Researcher: A tryptophan sits among leucines on a helical stretch of our target, an XRE family transcriptional regulator from Rhodococcus hoagii. The target sequence is MAYAIRLRRDELEHHMAAAGMTQQKDLAAAMHMSEPAISRALNHGRFGEGFIAGLLGAFPSLAFEDFFEIVAEERRYTVRQAAQRLGAPEAWYTEQLIAGVLPGRMIRSQWWLTERDIAACVDRLANSSRS

The starting antibody Fv is VH: QVQLQQSGGGSVKPGGSLKLSCSASGFSFSSSSMSWVRQTPEKRLEWVASMFTDGVTLYPDTVKGRFTISRDTVKNIVYLQMSSLRSEDTAMYYCVRHIKNYMYWGQGTTVTVSS VL: DVLLTQTPLSLPVSLGEQASISCRSSQSLTFGDGNTFLEWYLQKPGQSPKLLIYKASNRASGVPDRFSGSGSGTDFTLKISRVEAEDLGIYYCFQNFLFRRTFGGGTKLEIK

Folding the sequences together gives this model.
């Protein structure tokens, strides 16, 4: 289980509006950061300690919790890793993903799976009832 | 306690169609994977369709494109729609409820495909 | 697909004798979690198949202890320690490995 920091964008936008910052360039200026860095943080969730510190510095009366939350990031597996864990052929697993029989997601031409996806495969292989 | 009541069998000519029904009491189909299994006159058992609890379906190549499993979760009925029937589809058809690790079987219904 | 080969196809026995039925799989039926998805069913004349053994060795509810299942990987055995008249019928092994459901060809247990 990995942990990640997630930006509370609605809270940020609220505090920006209260401070008279109506555009991302206003935030960039207040934080002493480039507009591309602000855009990456707001639109893609890609930010580091400089963004965190800059945001807290721009709003000195607010705390980390006003802008961020700590979340458990779901571990990701390749098809090979999932298939090996189950003792199943990788090609078979891929065929079931393509056919929609097993859950997973295709991102940038690669399948990836979560713990829940693998658990669903086990459940379907067992044909278990939840009643 | 759990009952699977089957209906809809009969005789049909090659190329014909039939729809089998399996009504359940004592549980909801939304909570159980269901299958159809047939037994040929030679007493071979063959799986022909499954539906998982989330509605995803699976078929062997022998019937894919000809057979369709479906369900009505309000009426608690699972169906097998069979089309383009062949003489080799002649069998006793069972609906099957999957319980963790094993299967419960209905009483079966006979399908005969002959000229 | 996973092929299940049952032997013998016919097994004549006297009442009270031990019976042994083999099922061989073309590939392992054991997952990485250790579970083995092999089942045994008995079909008596005029009835639907009834579960005897699940996960290779666990007796289903109401199944007498004279029935036992064993094996792992690809080789499985059903034993009946003392055959009774109610045990007569056709025995099937069954697997649900990798969503491919297949049955063995059946073993008819009958009186000598």
């Amino acid at each position: 289980m990995a942990y990640a920091i997630r930006l509370r964008r609605d809270e940020l936008e609220h505090h920006m509006a209260a401070a008279g910052m109506t555009q991302q360039k206003d935030l960039a200026a207040a934080m002493h950061m480039s507009e591309p860095a602000i855009s990456r943080a707001l639109n893609h969730g890609r930010f580091g300690e400089g963004f965190i510190a800059g945001l807290l510095g721009a709003f000195p009366s607010l705390a980390f919790e006003d802008f961020f939350e700590i979340v458990a990031e779901e571990r990701r597996y390749t098809v090979r890793q999932a298939a090996q864990r189950l003792g199943a052929p990788e090609a078979w697993y891929t065929e079931q993903l393509i056919a929609g029989v097993l859950p997973g997601r295709m991102i940038r031409s690669q399948w990836w799976l979560t713990e829940r996806d693998i658990a669903a495969c086990v459940d379907r292989l067992a044909n278990s009832s939840r009643s | 306690q759990v009952q699977l009541q089957q209906s809809g069998g009969g005789s049909v000519k090659p190329g014909g169609s039939l729809k089998l029904s399996c009504s359940a009491s004592g549980f909801s189909f939304s909570s159980s994977s269901m299958s159809w299994v047939r037994q040929t006159p030679e007493k071979r058992l063959e799986w022909v369709a499954s539906m998982f609890t989330d509605g995803v379906t699976l078929y062997p190549d022998t019937v894919k494109g000809r057979f369709t499993i479906s369900r009505d979760t309000v009426k608690n009925i699972v169906y097998l729609q069979m089309s383009s029937l062949r003489s080799e589809d002649t069998a006793m058809y069972y609906c099957v409820r999957h319980i963790k690790n094993y299967m419960y079987w209905g009483q079966g219904t006979t399908v005969t495909v002959s000229s | 697909d996973v092929l299940l080969t049952q032997t013998p196809l016919s097994l004549p026995v006297s009442l009270g004798e031990q019976a042994s039925i083999s099922c061989r799989s073309s590939q392992s039926l054991t997952f990485g979690d250790g579970n083995t998805f092999l089942e045994w069913y008995l079909q008596k004349p005029g009835q639907s198949p009834k579960l005897l053994i699940y996960k290779a060795s666990n007796r289903a509810s109401g199944v007498p202890d004279r029935f036992s299942g064993s094996g792992s990987g690809t080789d499985f055995t059903l034993k009946i320690s003392r055959v009774e008249a109610e045990d007569l019928g056709i025995y099937y092994c069954f697997q649900n490995f990798l969503f491919r459901r297949t049955f063995g060809g059946g073993t008819k247990l009958e009186i000598k």

Modeller: That is the target's Trp92. Numbering runs sequentially along each chain; I label antibody residues heavy or light, and the rest are the target's. Every structure and binding outcome here is computed, and none is measured. The starting design, our first reference, has no reliable pose.

Researcher: What do light F31Y and L98G do to binding?

Modeller: Predicted binding becomes weaker. The changes add a hydroxyl in CDR-L1 and remove a side chain in CDR-L3, but neither design docks convincingly, so contacts cannot explain the drop.

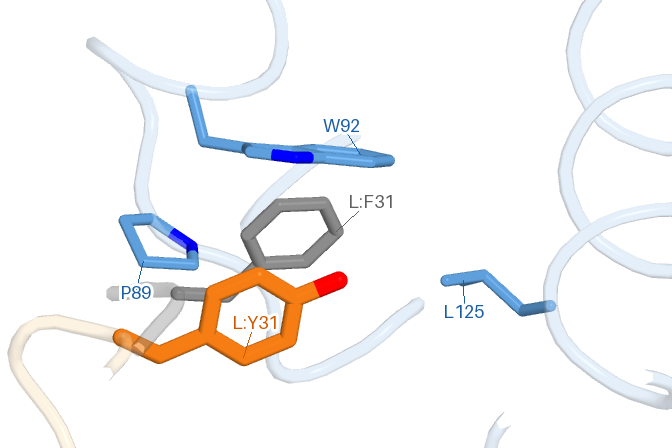
Light F31Y near Pro89, Trp92 and Leu125, with the old binder overlaid on the new pose, the old side chain gray, the new orange and target residues blue. In every panel, a dashed line is a polar contact in that particular model; the description keeps to bonds found in a majority of the models.

Researcher: So if I introduce heavy L58I with light F31Y, does binding go down?

Modeller: No, it is predicted to go up, and this becomes the reference. A definite pose appears, with heavy Ile58 in CDR-H2 against Val101 and light Tyr31 against Ala88 and Leu125. Both meet nonpolar surface, which plausibly suits them, though neither earns the credit alone.

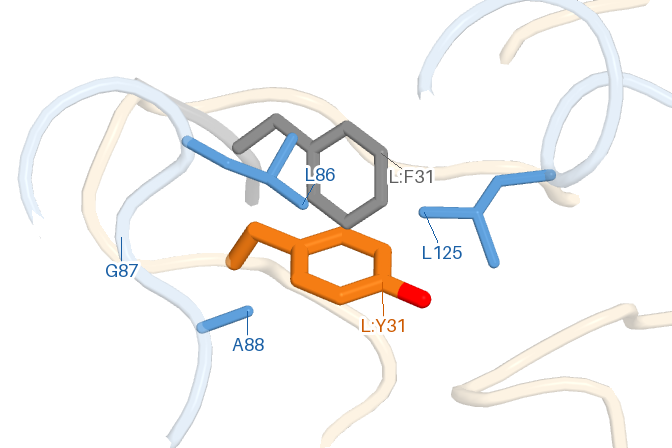
Light F31Y beside Leu86, Gly87, Ala88 and Leu125.

Researcher: Is the mutant with heavy K100Y, light F37I and light N96W a stronger binder?

Modeller: No, it is modelled as weaker. In a shifted pose, heavy Tyr100 reaches Ala126, where the lysine only grazed Ser129 and Arg130. But light Ile37 loses the phenylalanine's packing on Leu125 and Ala126. Light Trp96 rests on Ala126 and Asn127, giving up the asparagine's hydrogen bonds to the Arg124 and Leu125 backbone. The new packing apparently fails to repay those losses.

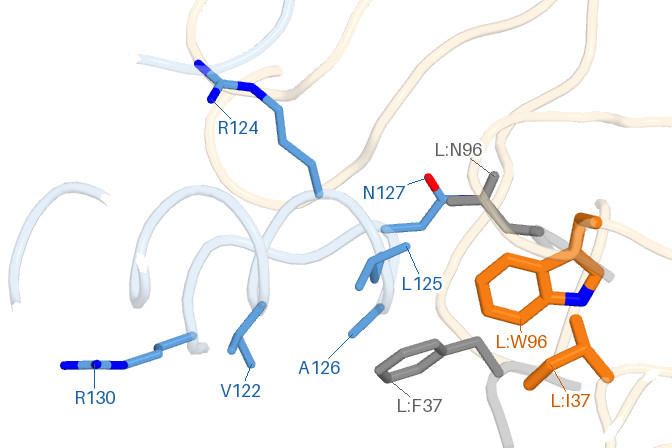
Light N96W and F37I near Val122, Arg124, Leu125, Ala126, Asn127 and Arg130.

Researcher: What follows from heavy I99G with light G32I?

Modeller: Computed binding weakens, and the pose becomes uncertain. Heavy Ile99 in CDR-H3 only brushes Ser128 and Ser129, while light Gly32 makes a backbone hydrogen bond with Gly87. Swapping glycine in or out alters loop flexibility, so either change could unsettle this pose.

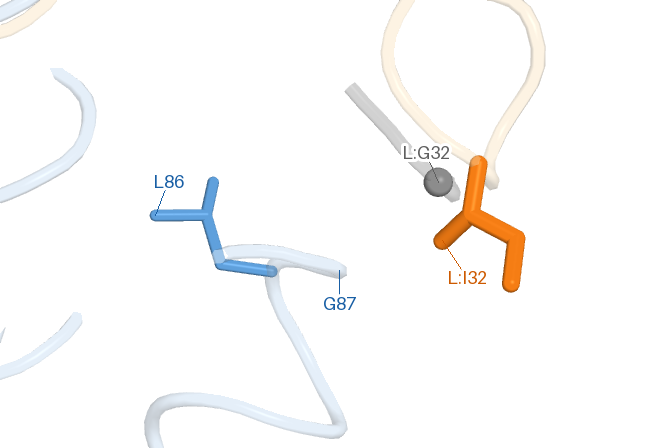
Light G32I near Leu86 and Gly87, overlaid on the reference pose.

Researcher: If I introduce light F37H and L98I, does binding go down?

Modeller: Yes, it drops in the prediction, with no dependable pose. Light Phe37 covers Leu125 and Ala126, and histidine is more polar. Light Leu98 lies against Pro89 and Trp92, its backbone hydrogen-bonded to the latter, and isoleucine's earlier branch may fit poorly there.

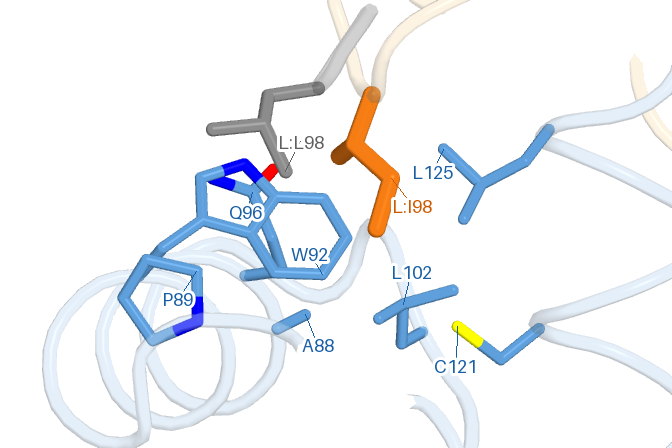
Light L98I overlaid on the reference pose, near Pro89, Trp92 and Leu125.

Researcher: Does heavy I58W with light N96W make a stronger binder?

Modeller: No, a far weaker one by prediction, without a credible pose. The changes replace heavy Ile58 on Val101 and, again, the hydrogen-bonding light Asn96. The earlier N96W mutant still docked, so I suspect added trouble from bulk at heavy 58, although the accompanying changes differ.

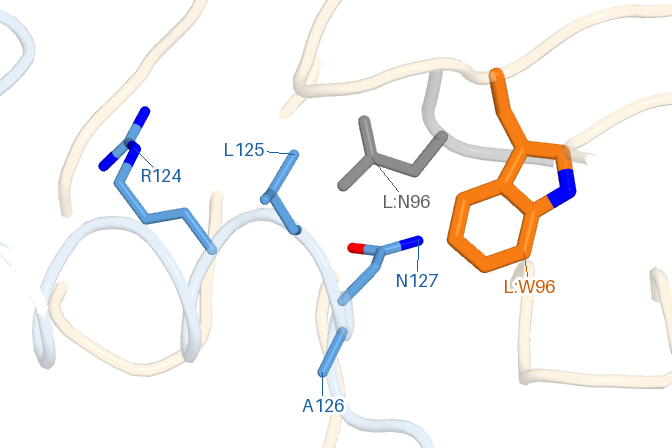
Light N96W near Arg124, Leu125, Ala126 and Asn127.

Researcher: What consequence do heavy F52D and light D33M have?

Modeller: Expected binding becomes much weaker, and no clear pose survives. Heavy Phe52 lies against Arg124, and light Asp33 against Leu86. Aspartate near arginine and methionine near leucine sound attractive, but the ring's broad surface may matter more than an added charge.

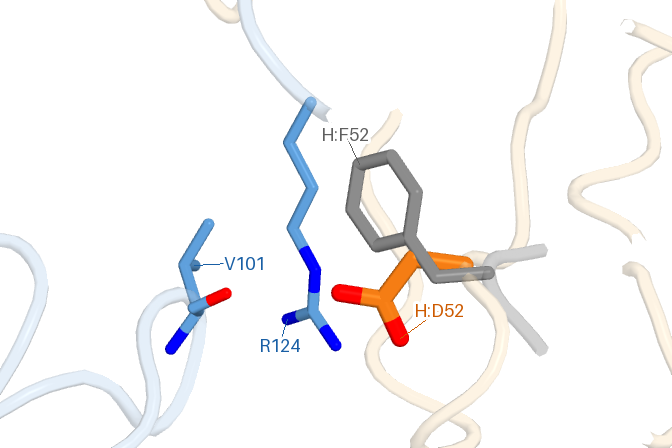
Heavy F52D near Val101 and Arg124, overlaid on the reference pose.

Researcher: With heavy F52W, heavy M103D and light R101Y, does binding go down?

Modeller: No, modelled binding rises, and all three carry into the new reference. The pose shifts. Heavy Trp52 keeps Arg124, adds Val101 and Ser128, and hydrogen-bonds to the Ser128 backbone, which a phenylalanine ring cannot do. Heavy Asp103 forms a salt bridge with Arg130, where methionine merely skimmed Ser128. Light Tyr101 trades the arginine's bond to the Arg124 backbone for packing on Ser129.

Elsewhere, heavy Ser33 gains hydrogen bonds to Ser131, and light Gly32 loses its bond to Gly87. A firmer hold on the target's tail probably helps.

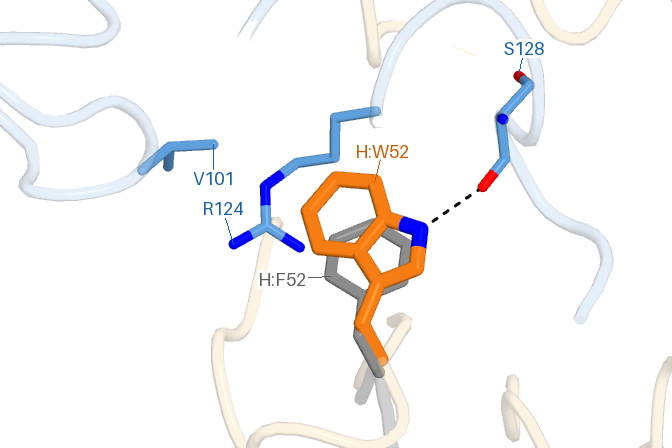
Heavy F52W with Val101, Arg124 and Ser128, the old binder overlaid on the new pose.

Researcher: Is the light Y31F, G32I mutant a stronger binder?

Modeller: Yes, it is predicted to be far stronger and becomes the reference. Light 31 gives up its hydrogen bond and packing with Leu86, keeps Leu125 and gains Val122. Light Ile32 takes over Leu86, where glycine had no lasting contact, and light Asn96 gains a hydrogen bond to Ser128. The pair seems to cover this hydrophobic patch better. G32I fared differently earlier, but with another partner and another reference.

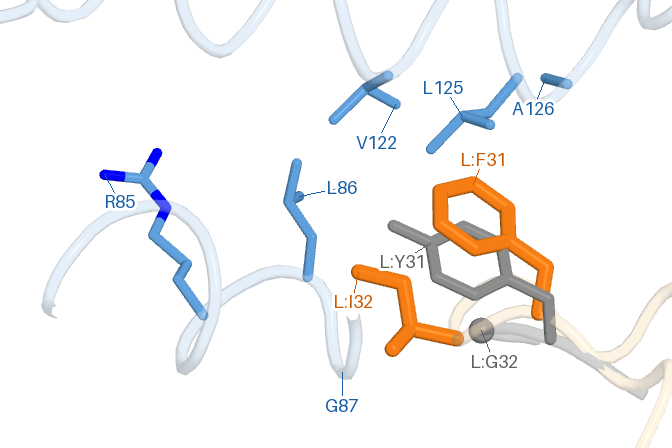
Light Y31F and G32I among Arg85, Leu86, Gly87, Val122, Leu125 and Ala126.

Researcher: How do heavy W52Q, heavy H98L and light N96H affect binding?

Modeller: It becomes far weaker in the model. Heavy Gln52 hardly reaches Arg124 and Ser128, losing the tryptophan's packing and hydrogen bond. Light His96 still bonds to Ser129 but no longer to Ser128, and the heavy Asp103 salt bridge disappears. Heavy Leu98 keeps much the same contacts as histidine along Ser129 to Ser131, so it seems the least likely cause.

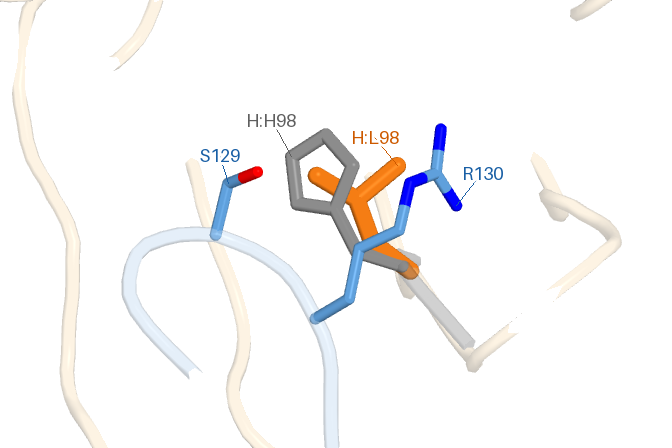
Heavy H98L beside Ser129 and Arg130.

Researcher: So if I introduce heavy S32Y and I99G, does binding go down?

Modeller: Yes, predicted binding falls sharply, and the pose moves. Heavy Ser32 in CDR-H1 just touches Ser131, whereas tyrosine finds no stable partner. Heavy 99 loses its backbone bond to Arg130, and the bonds from heavy Ser33 to Ser131 and heavy Trp52 to Ser128 go too. The tail appears to slip from its hold.

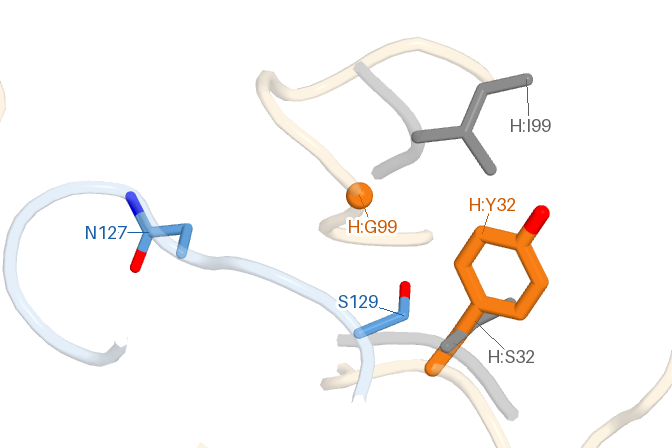
Heavy I99G and S32Y near Asn127 and Ser129, the old binder overlaid on the new pose.

Researcher: Is the light F94I, F99T mutant any stronger?

Modeller: No, it is computed to be much weaker, with no trustworthy pose. Light Phe94 only grazes Ser129, but light Phe99 nestles among Trp92, Gln96, Val101, Leu102, Arg124 and Leu125. Small, polar threonine could hardly fill that largely hydrophobic hollow, making F99T the likelier cause.

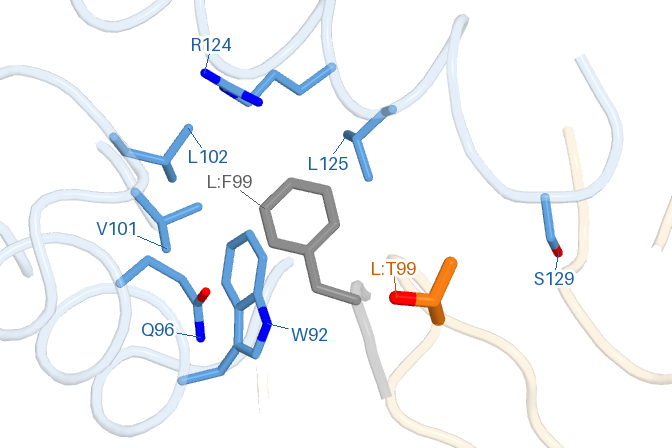
Light F99T with Trp92, Gln96, Val101, Leu102, Arg124, Leu125 and Ser129.

Researcher: What consequence does heavy I99G have together with heavy Y102D?

Modeller: Essentially none; predicted binding is about the same, and the reference stays. Both positions bond to Arg130 through their backbones before and after, which may be why the side chains can vary. Heavy Ser33 does lose a bond to Ser131, and heavy His98 its packing on Arg130. This tolerance points toward S32Y in the earlier drop, without proving it.

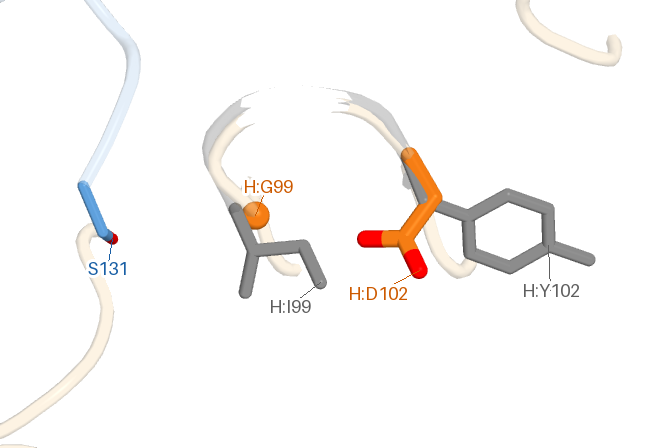
Heavy I99G and Y102D near Ser131.

Researcher: If I introduce heavy D54S and V56A, does binding go down?

Modeller: Yes, it is expected to drop steeply. Heavy Asp54 forms a salt bridge with Arg124, and heavy Val56 presses against Val101 and Arg124. Neither replacement keeps a steady contact, suggesting that this part of CDR-H2 needs charge, reach or both.

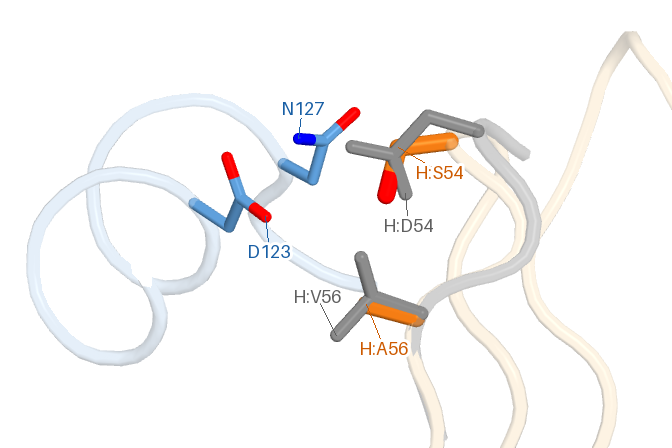
Heavy V56A and D54S near Asp123 and Asn127, the old binder overlaid on the new pose.

Researcher: Does heavy I58Y with light L98R bind more strongly?

Modeller: No, far more weakly by prediction, and the pose is unresolved. Heavy Ile58 fits against Val101, and light Leu98 against Trp92 and Leu125. Tyrosine may crowd the first spot, while arginine brings charge to the nonpolar second.

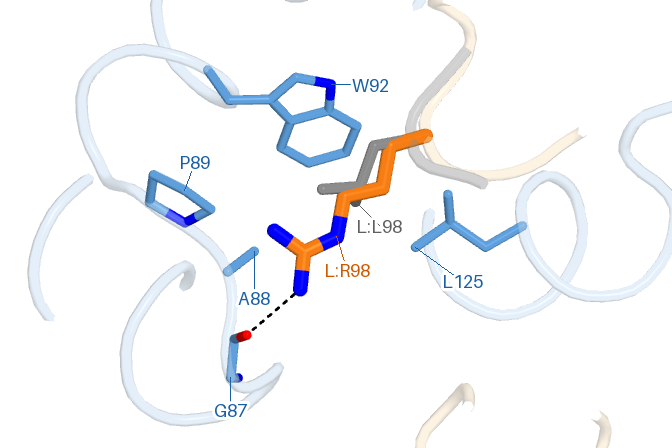
Light L98R near Gly87, Ala88, Pro89, Trp92 and Leu125.

Researcher: Which design is best overall?

Modeller: The reference carrying heavy F52W, L58I and M103D with light G32I and R101Y, light 31 having returned to phenylalanine. It is predicted to bind far better than the start, through a confidently modelled interface. Its sequence is VH: QVQLQQSGGGSVKPGGSLKLSCSASGFSFSSSSMSWVRQTPEKRLEWVASMWTDGVTIYPDTVKGRFTISRDTVKNIVYLQMSSLRSEDTAMYYCVRHIKNYDYWGQGTTVTVSS VL: DVLLTQTPLSLPVSLGEQASISCRSSQSLTFIDGNTFLEWYLQKPGQSPKLLIYKASNRASGVPDRFSGSGSGTDFTLKISRVEAEDLGIYYCFQNFLFRYTFGGGTKLEIK

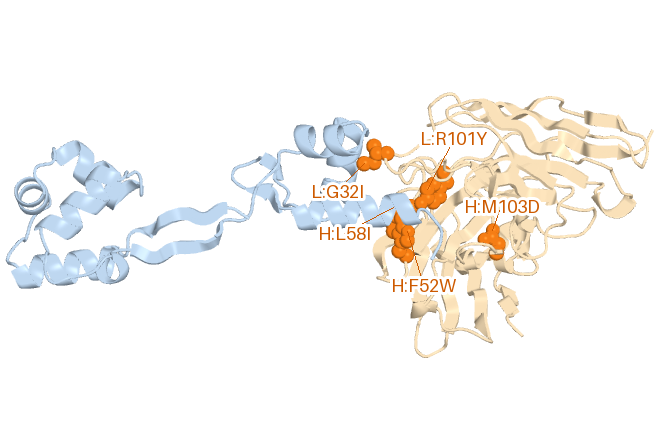
The final complex, with the target pale blue, the binder pale orange and side chains that differ from the start as orange spheres.

Researcher: What does this target want from a binder?

Modeller: The predictions favor hydrophobic cover for its helical face: light Phe99 and Leu98 around Trp92 and Leu125, light Phe31 and Ile32 over Val122 and Leu86, and light Phe37 on Ala126. Val101 and Arg124 suit a broad aromatic at heavy 52 beside compact aliphatics at heavy 56 and 58.

They also favor opposite charges, with heavy Asp54 at Arg124, heavy Asp103 and light Glu39 at Arg130, and light Arg100 at Glu95. The tail's serines take hydrogen bonds from small polar residues, light Asn96 and heavy Ser33, while heavy 99 and 102 bond through their backbones and seem more forgiving.

Since the changes came in groups, the cautions are inferences: avoid large rings at heavy 32, heavy 58 and light 96, small polar replacements at heavy 52 or light 99, trimming heavy 54 and 56, and replacing light Leu98 or Phe37.